Researcher: A tryptophan sits on a helix in the site we are considering on an SMI1/KNR4 family protein from Listeria. The binder is a 63-residue minibinder with two helices.

The target sequence is: MLAVLIQQLEKDLQEFYQLDINKNTDDRDIQYFKEWVLKLFGEKAPVKEYTNFIANVNGVNYNGLYLYGIKPTDYRLDIMYNNEAWHEIEIQRKYLFFGHDDLSWYVWNKESEEFQLIDKPGGEIIEVYKNLDDLMEEALSTALS

The starting binder, our first parent, is: MTEKQKIIAAILEAIHEAQVELIAVNRNPNADEEDKEEARKLANELEELQEEVQEEGKEEEAQ

Modeller: Every structure and binding effect here is inferred by computation, not observed. Each mutant is compared with the parent, the best binder so far.

Researcher: How does predicted affinity change with H16F?

Modeller: It falls sharply. Binder His16, on helix 1, hydrogen-bonds to target Asn82 and rests against Trp86. Phenylalanine keeps a ring but cannot make that bond, which may be why no reliable binding mode emerges.

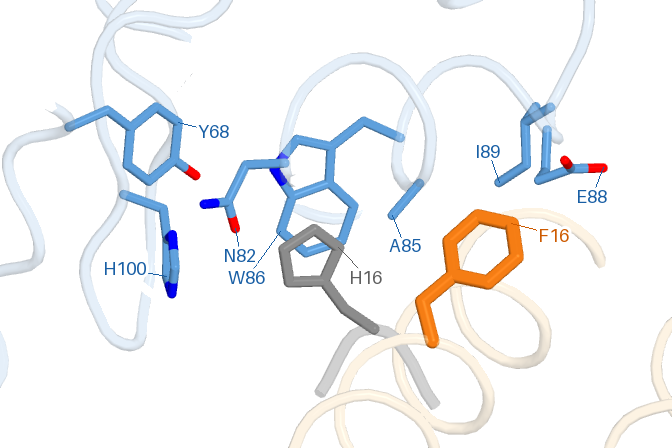
H16F, with the old side chain gray, the new one orange, and target residues, including Asn82 and Trp86, blue. The close-ups each come from a single predicted structure, whose polar contacts are dashed; the discussion ignores those that don't recur across predictions.

Researcher: Does M1I with E61N strengthen, weaken or preserve binding?

Modeller: Preserves it, by this estimate. At the binder's N-terminus, isoleucine touches target Leu103 as methionine does. Asn61, on helix 2, removes a negative charge near target Glu124. Elsewhere, binder Val20 gains contact with target Arg76, while binder Glu13 loses its salt bridge to Lys120. The parent stays.

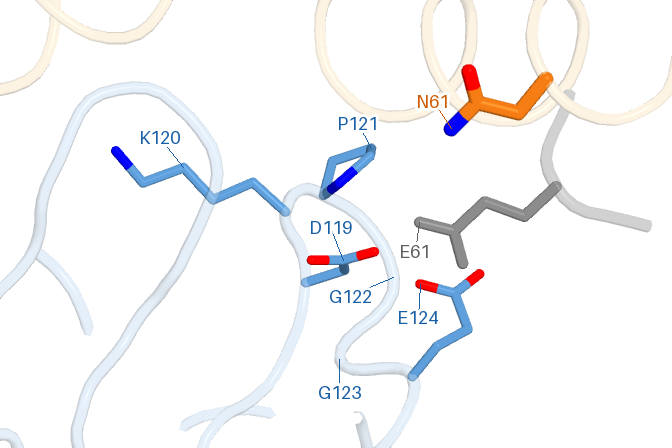
E61N beside target Lys120, Pro121 and Glu124.

Researcher: Would Q54V hurt how the binder sticks?

Modeller: No, the prediction shows no real effect. Gln54, on helix 2, hydrogen-bonds to target Gln92 and the Pro121 backbone, whereas valine only grazes Pro121. Those bonds apparently add little, and the mutation is not kept.

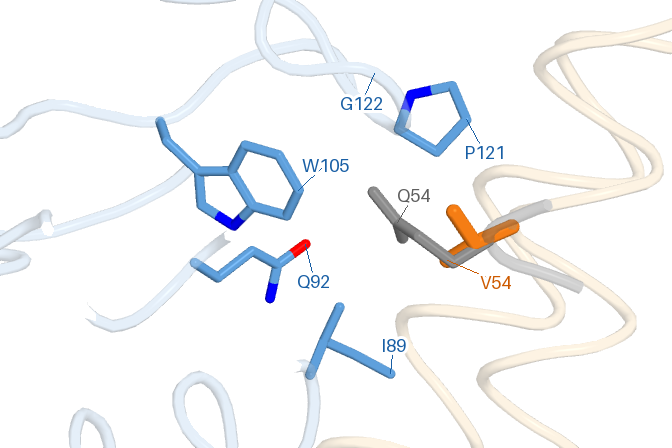
Q54V near target Gln92 and Pro121.

Researcher: Is binding lost with V20T?

Modeller: Yes, predicted binding declines steeply. Val20, on helix 1, lies against target Asn82. Threonine is similar in size but replaces a methyl with a hydroxyl, which may be costly to bury. The mutant cannot be placed with confidence.

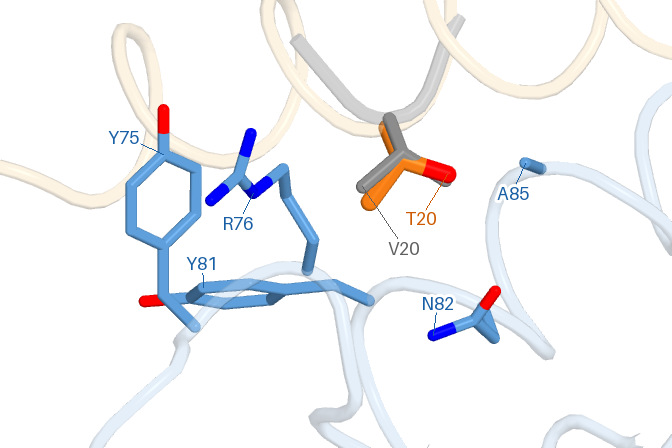
V20T near target Tyr81, Asn82 and Ala85.

Researcher: Is I23E a gain or a loss?

Modeller: A large predicted loss, with no dependable complex. Ile23, on helix 1, nestles against target Tyr81, Glu84 and Ala85. Glutamate probably spoils that nonpolar packing and repels Glu84.

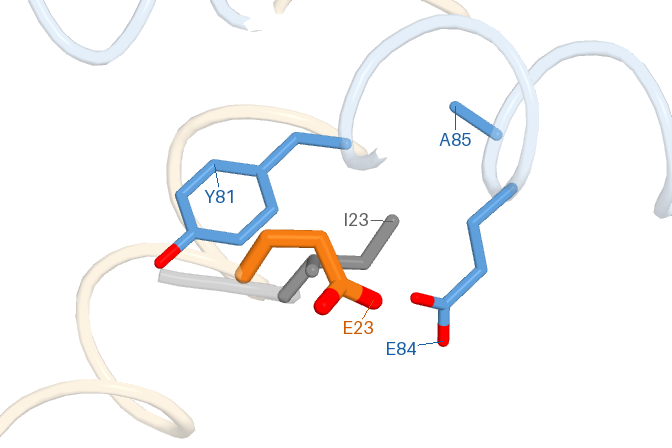
I23E laid onto the parent's pose, with target Tyr81, Glu84 and Ala85.

Researcher: What happens to predicted affinity with H16L?

Modeller: It drops a long way, and the placement is uncertain. Leucine cannot replace histidine's hydrogen bond to target Asn82, so hydrophobic bulk alone seems insufficient.

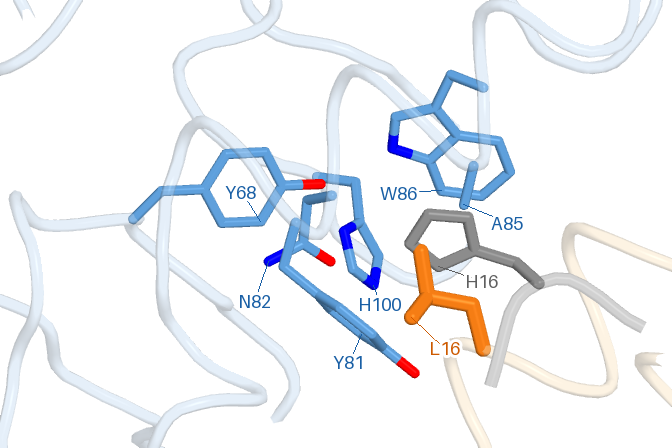
H16L beside target Asn82, Ala85 and Trp86.

Researcher: What is your estimate for H16F with Q19M?

Modeller: Much weaker binding, as computed. Binder Gln19, a turn along from His16, touches target Ala85 in the parent. Methionine there fails to rescue the phenylalanine mutant, and without a trustworthy complex its own effect is unclear.

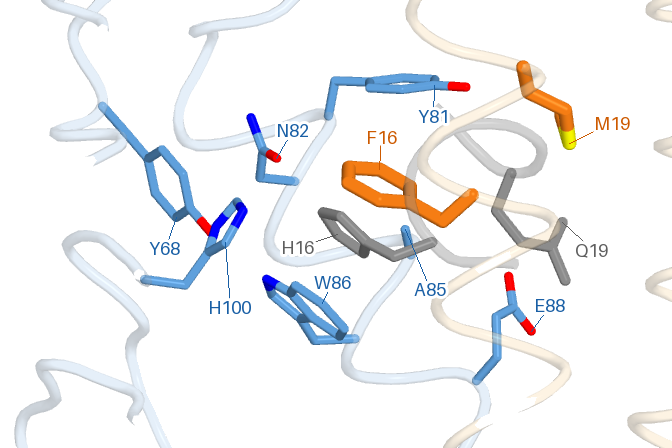
H16F and Q19M near target Asn82, Ala85, Trp86 and Glu88.

Researcher: Would R27M hurt?

Modeller: Yes, it's predicted to hurt badly. Arg27, near the end of helix 1, lies against target Tyr81 and forms a salt bridge with Glu84. Methionine is long but uncharged, so losing that bridge plausibly explains why the binder finds no settled position.

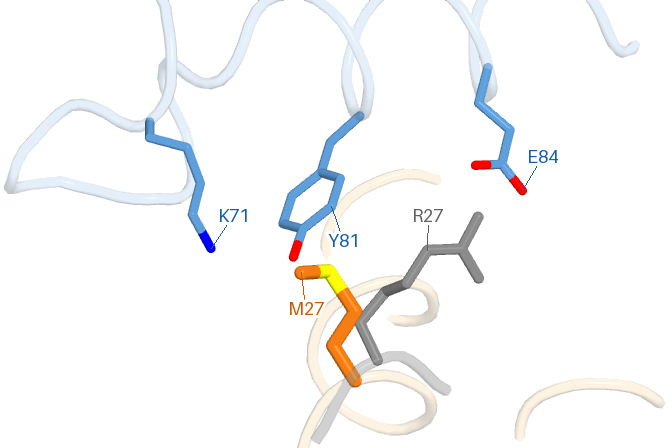
R27M laid onto the parent's pose, with target Tyr81 and Glu84.

Researcher: Is binding lost when H16K joins V20T?

Modeller: Yes, modelled binding declines greatly, leaving no credible arrangement. Both original residues touch target Asn82. V20T is damaging alone, so lysine's share cannot be separated.

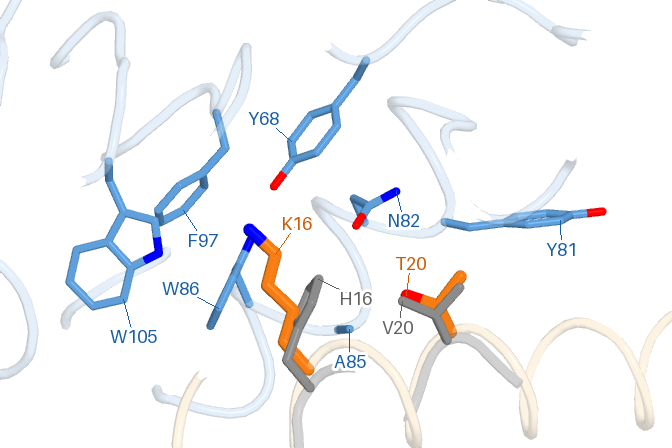
H16K and V20T laid onto the parent's pose, with target Asn82 and Trp86.

Researcher: In your view, is H16Y a gain or a loss?

Modeller: Seemingly a heavy loss, with no firm placement predicted. Tyrosine can hydrogen-bond, but its hydroxyl lies farther out than histidine's nitrogens, probably too far to suit target Asn82.

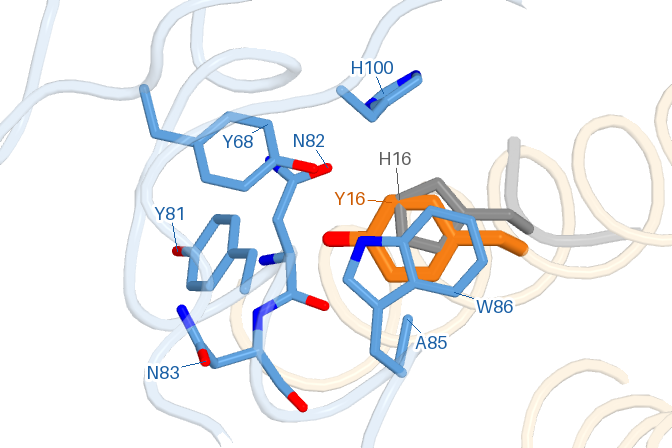
H16Y laid onto the parent's pose, with target Asn82, Trp86 and His100.

Researcher: Describe the change in predicted affinity from R27M with E47W.

Modeller: It falls steeply. Glu47, on helix 2, sits against the like-charged target Glu88. Tryptophan removes that pairing, but binder Arg27's bridge to Glu84 goes too, and the complex is uncertain. Since R27M alone does similar damage, this says little about tryptophan.

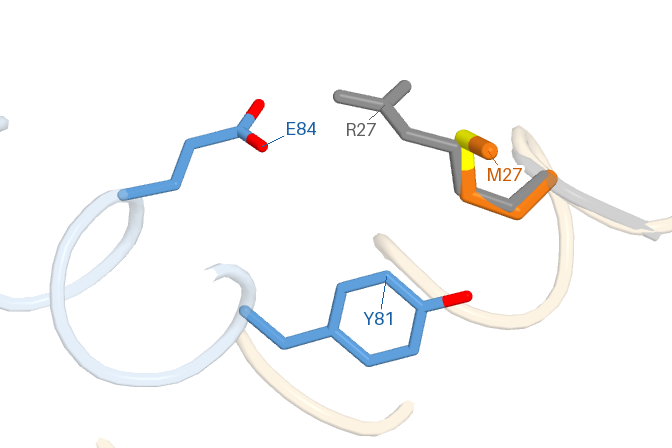
R27M from the double mutant laid onto the parent's pose, with target Tyr81 and Glu84.

Researcher: Does E47R strengthen, weaken or preserve binding?

Modeller: Strengthens it greatly, by this prediction. Arginine still touches target Glu88 and now forms a salt bridge with it, presumably turning repulsion into attraction. On helix 1, Leu12 gains contact with target Trp86, and His16 with Ala85. This mutant becomes the parent.

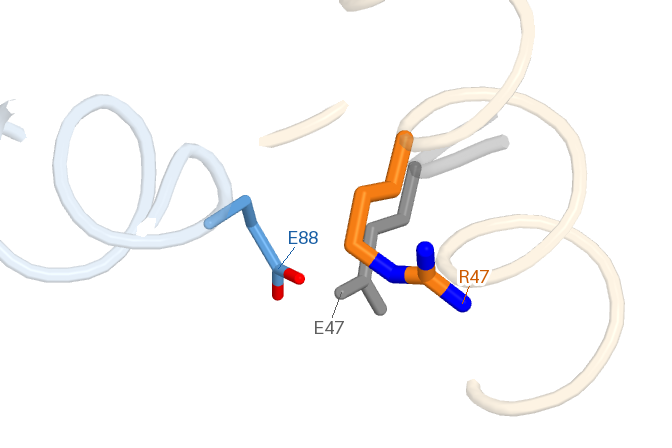
E47R beside target Glu88.

Researcher: Would I23Y with R27W hurt this parent?

Modeller: Yes, it's predicted to hurt severely, and no convincing complex forms. The large rings may crowd target Tyr81, where isoleucine and arginine both fit, and tryptophan cannot form a salt bridge with Glu84. Neither mutation can be singled out.

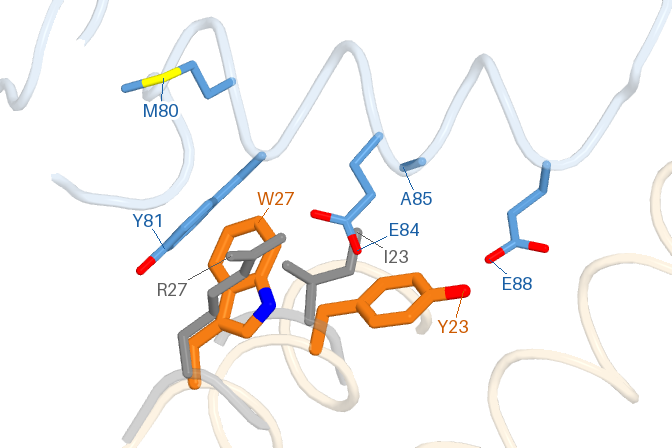
I23Y and R27W laid onto the parent's pose, with target Tyr81, Glu84 and Ala85.

Researcher: Is binding lost with R47A?

Modeller: Yes, expected binding declines. Alanine still touches target Glu88, but the salt bridge disappears, as do binder Leu12's contact with Trp86 and His16's with Ala85. This suggests that positive charge contributes something beyond merely removing the acid.

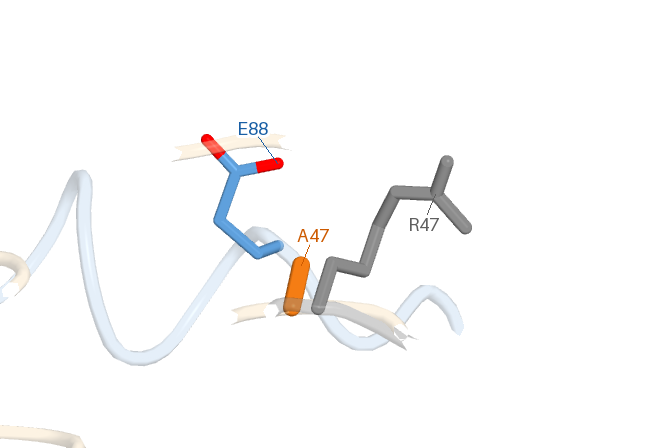
R47A beside target Glu88.

Researcher: Is E13T with H16Q a gain or a loss?

Modeller: A large loss, as modelled. Glu13, on helix 1, hydrogen-bonds to target His100 and pairs with Lys120's charge. Threonine instead hydrogen-bonds to Lys120 and the Asp102 backbone. Binder Gln16 keeps the bond to target Asn82, but lacks the Trp86 hydrogen bond and Ala85 contact that histidine has in this parent. Either mutation could be responsible.

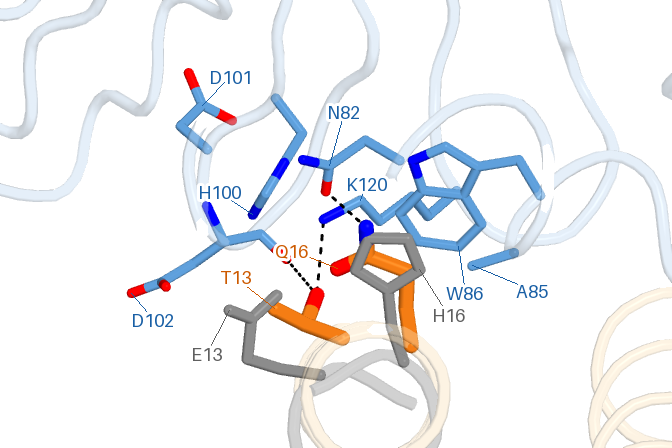
E13T and H16Q near target Asn82, Trp86, His100, Asp102 and Lys120.

Researcher: How does predicted affinity respond to A24S with R47E?

Modeller: It falls sharply. Ala24, on helix 1, touches target Tyr75, and serine reaches Tyr81 as well. Binder Glu47 again faces target Glu88, while binder Leu12 and Lys58 lose contact with Trp86 and Gly122, respectively. Undoing E47R could explain the whole fall, so serine's effect is unresolved.

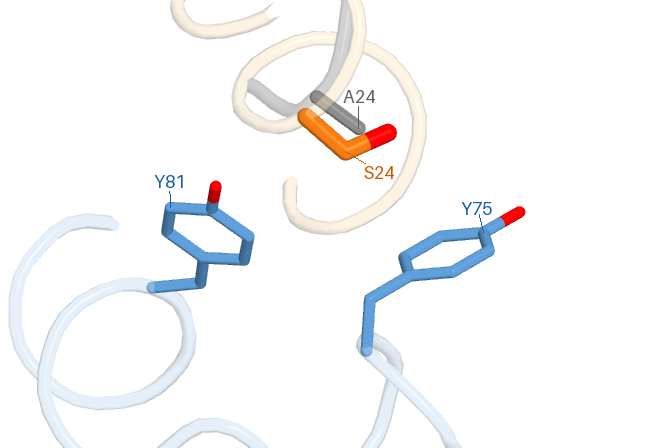
A24S beside target Tyr75 and Tyr81.

Researcher: What is your best estimate for H16K with G57W?

Modeller: The pair weakens predicted binding, and the binder sits differently. Its Lys16 forms a salt bridge with target Asp102 in place of histidine's bonds to Asn82 and Trp86. On helix 2, Gly57 only brushes target Pro121, whereas Trp57 meets Trp86. The new contacts apparently fail to make up for the old arrangement.

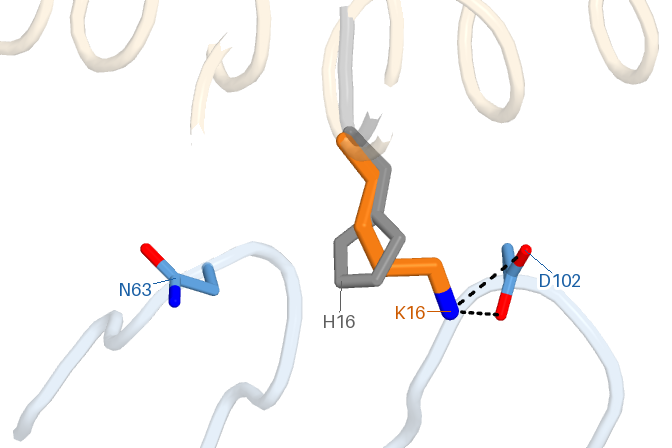
H16K with target Asn63 and Asp102, the old binder laid onto the new pose.

Researcher: Would Q54Y with E61A hurt?

Modeller: No, it's predicted to help, actually. Binder Tyr54 gives up glutamine's hydrogen bonds but spreads across target Ile89, Ile91, Gln92 and Gly122, bonding to the Gly122 backbone. Ala61 removes the charge near target Glu124 and makes no lasting contact. Binder Gln5 and Ile8 also gain contact with Pro121, and Ala9 with Lys120. The ring's broader packing is a plausible cause, though neither mutation appears alone. Both are kept.

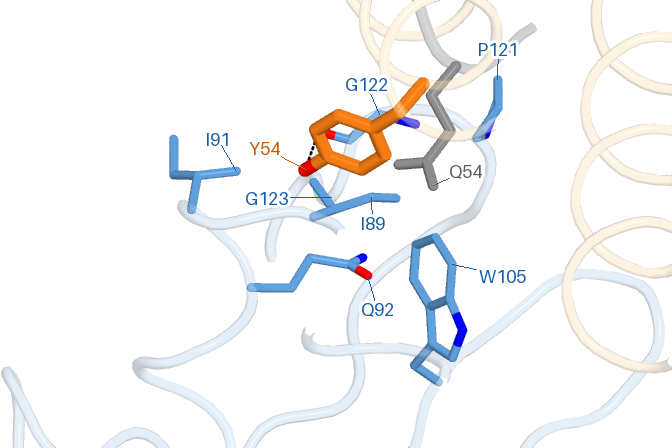
Q54Y near target Ile89, Ile91, Gln92 and Gly122.

Researcher: Which design ranks highest overall?

Modeller: The one carrying E47R, Q54Y and E61A. Its interface is confidently modelled, and its predicted binding is far better than the start's.

Its sequence is: MTEKQKIIAAILEAIHEAQVELIAVNRNPNADEEDKEEARKLANELRELQEEVYEEGKEEAAQ

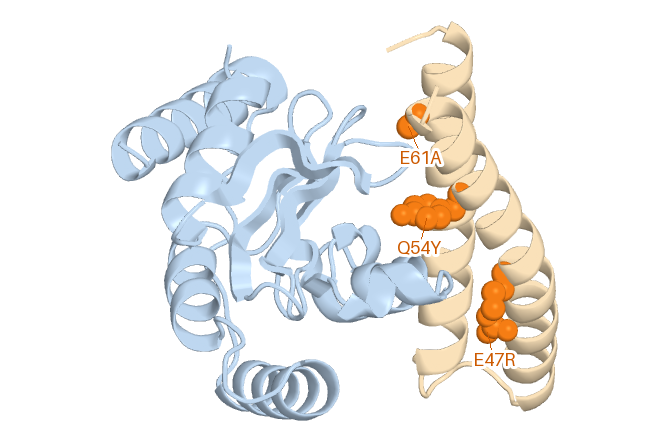
The whole final complex, target pale blue and binder pale orange, with side chains that differ from the start as orange spheres.

Researcher: What does this target want from a binder?

Modeller: The predictions favor a binder helix fitted closely against target Tyr81 through Trp86. Binder position 16 prefers histidine, compact and able to hydrogen-bond to both Asn82 and Trp86. Positions 20 and 23 suit nonpolar valine and isoleucine, while arginines at 27 and 47 complement target Glu84 and Glu88. Tyrosine at 54, covering target Ile89 and Ile91, is favored together with alanine at 61.

They argue against phenylalanine, tyrosine or leucine at 16, a polar replacement at 20, loss of positive charge at 27 or 47, and especially acids at 23 or 47, where they face the target's own glutamates.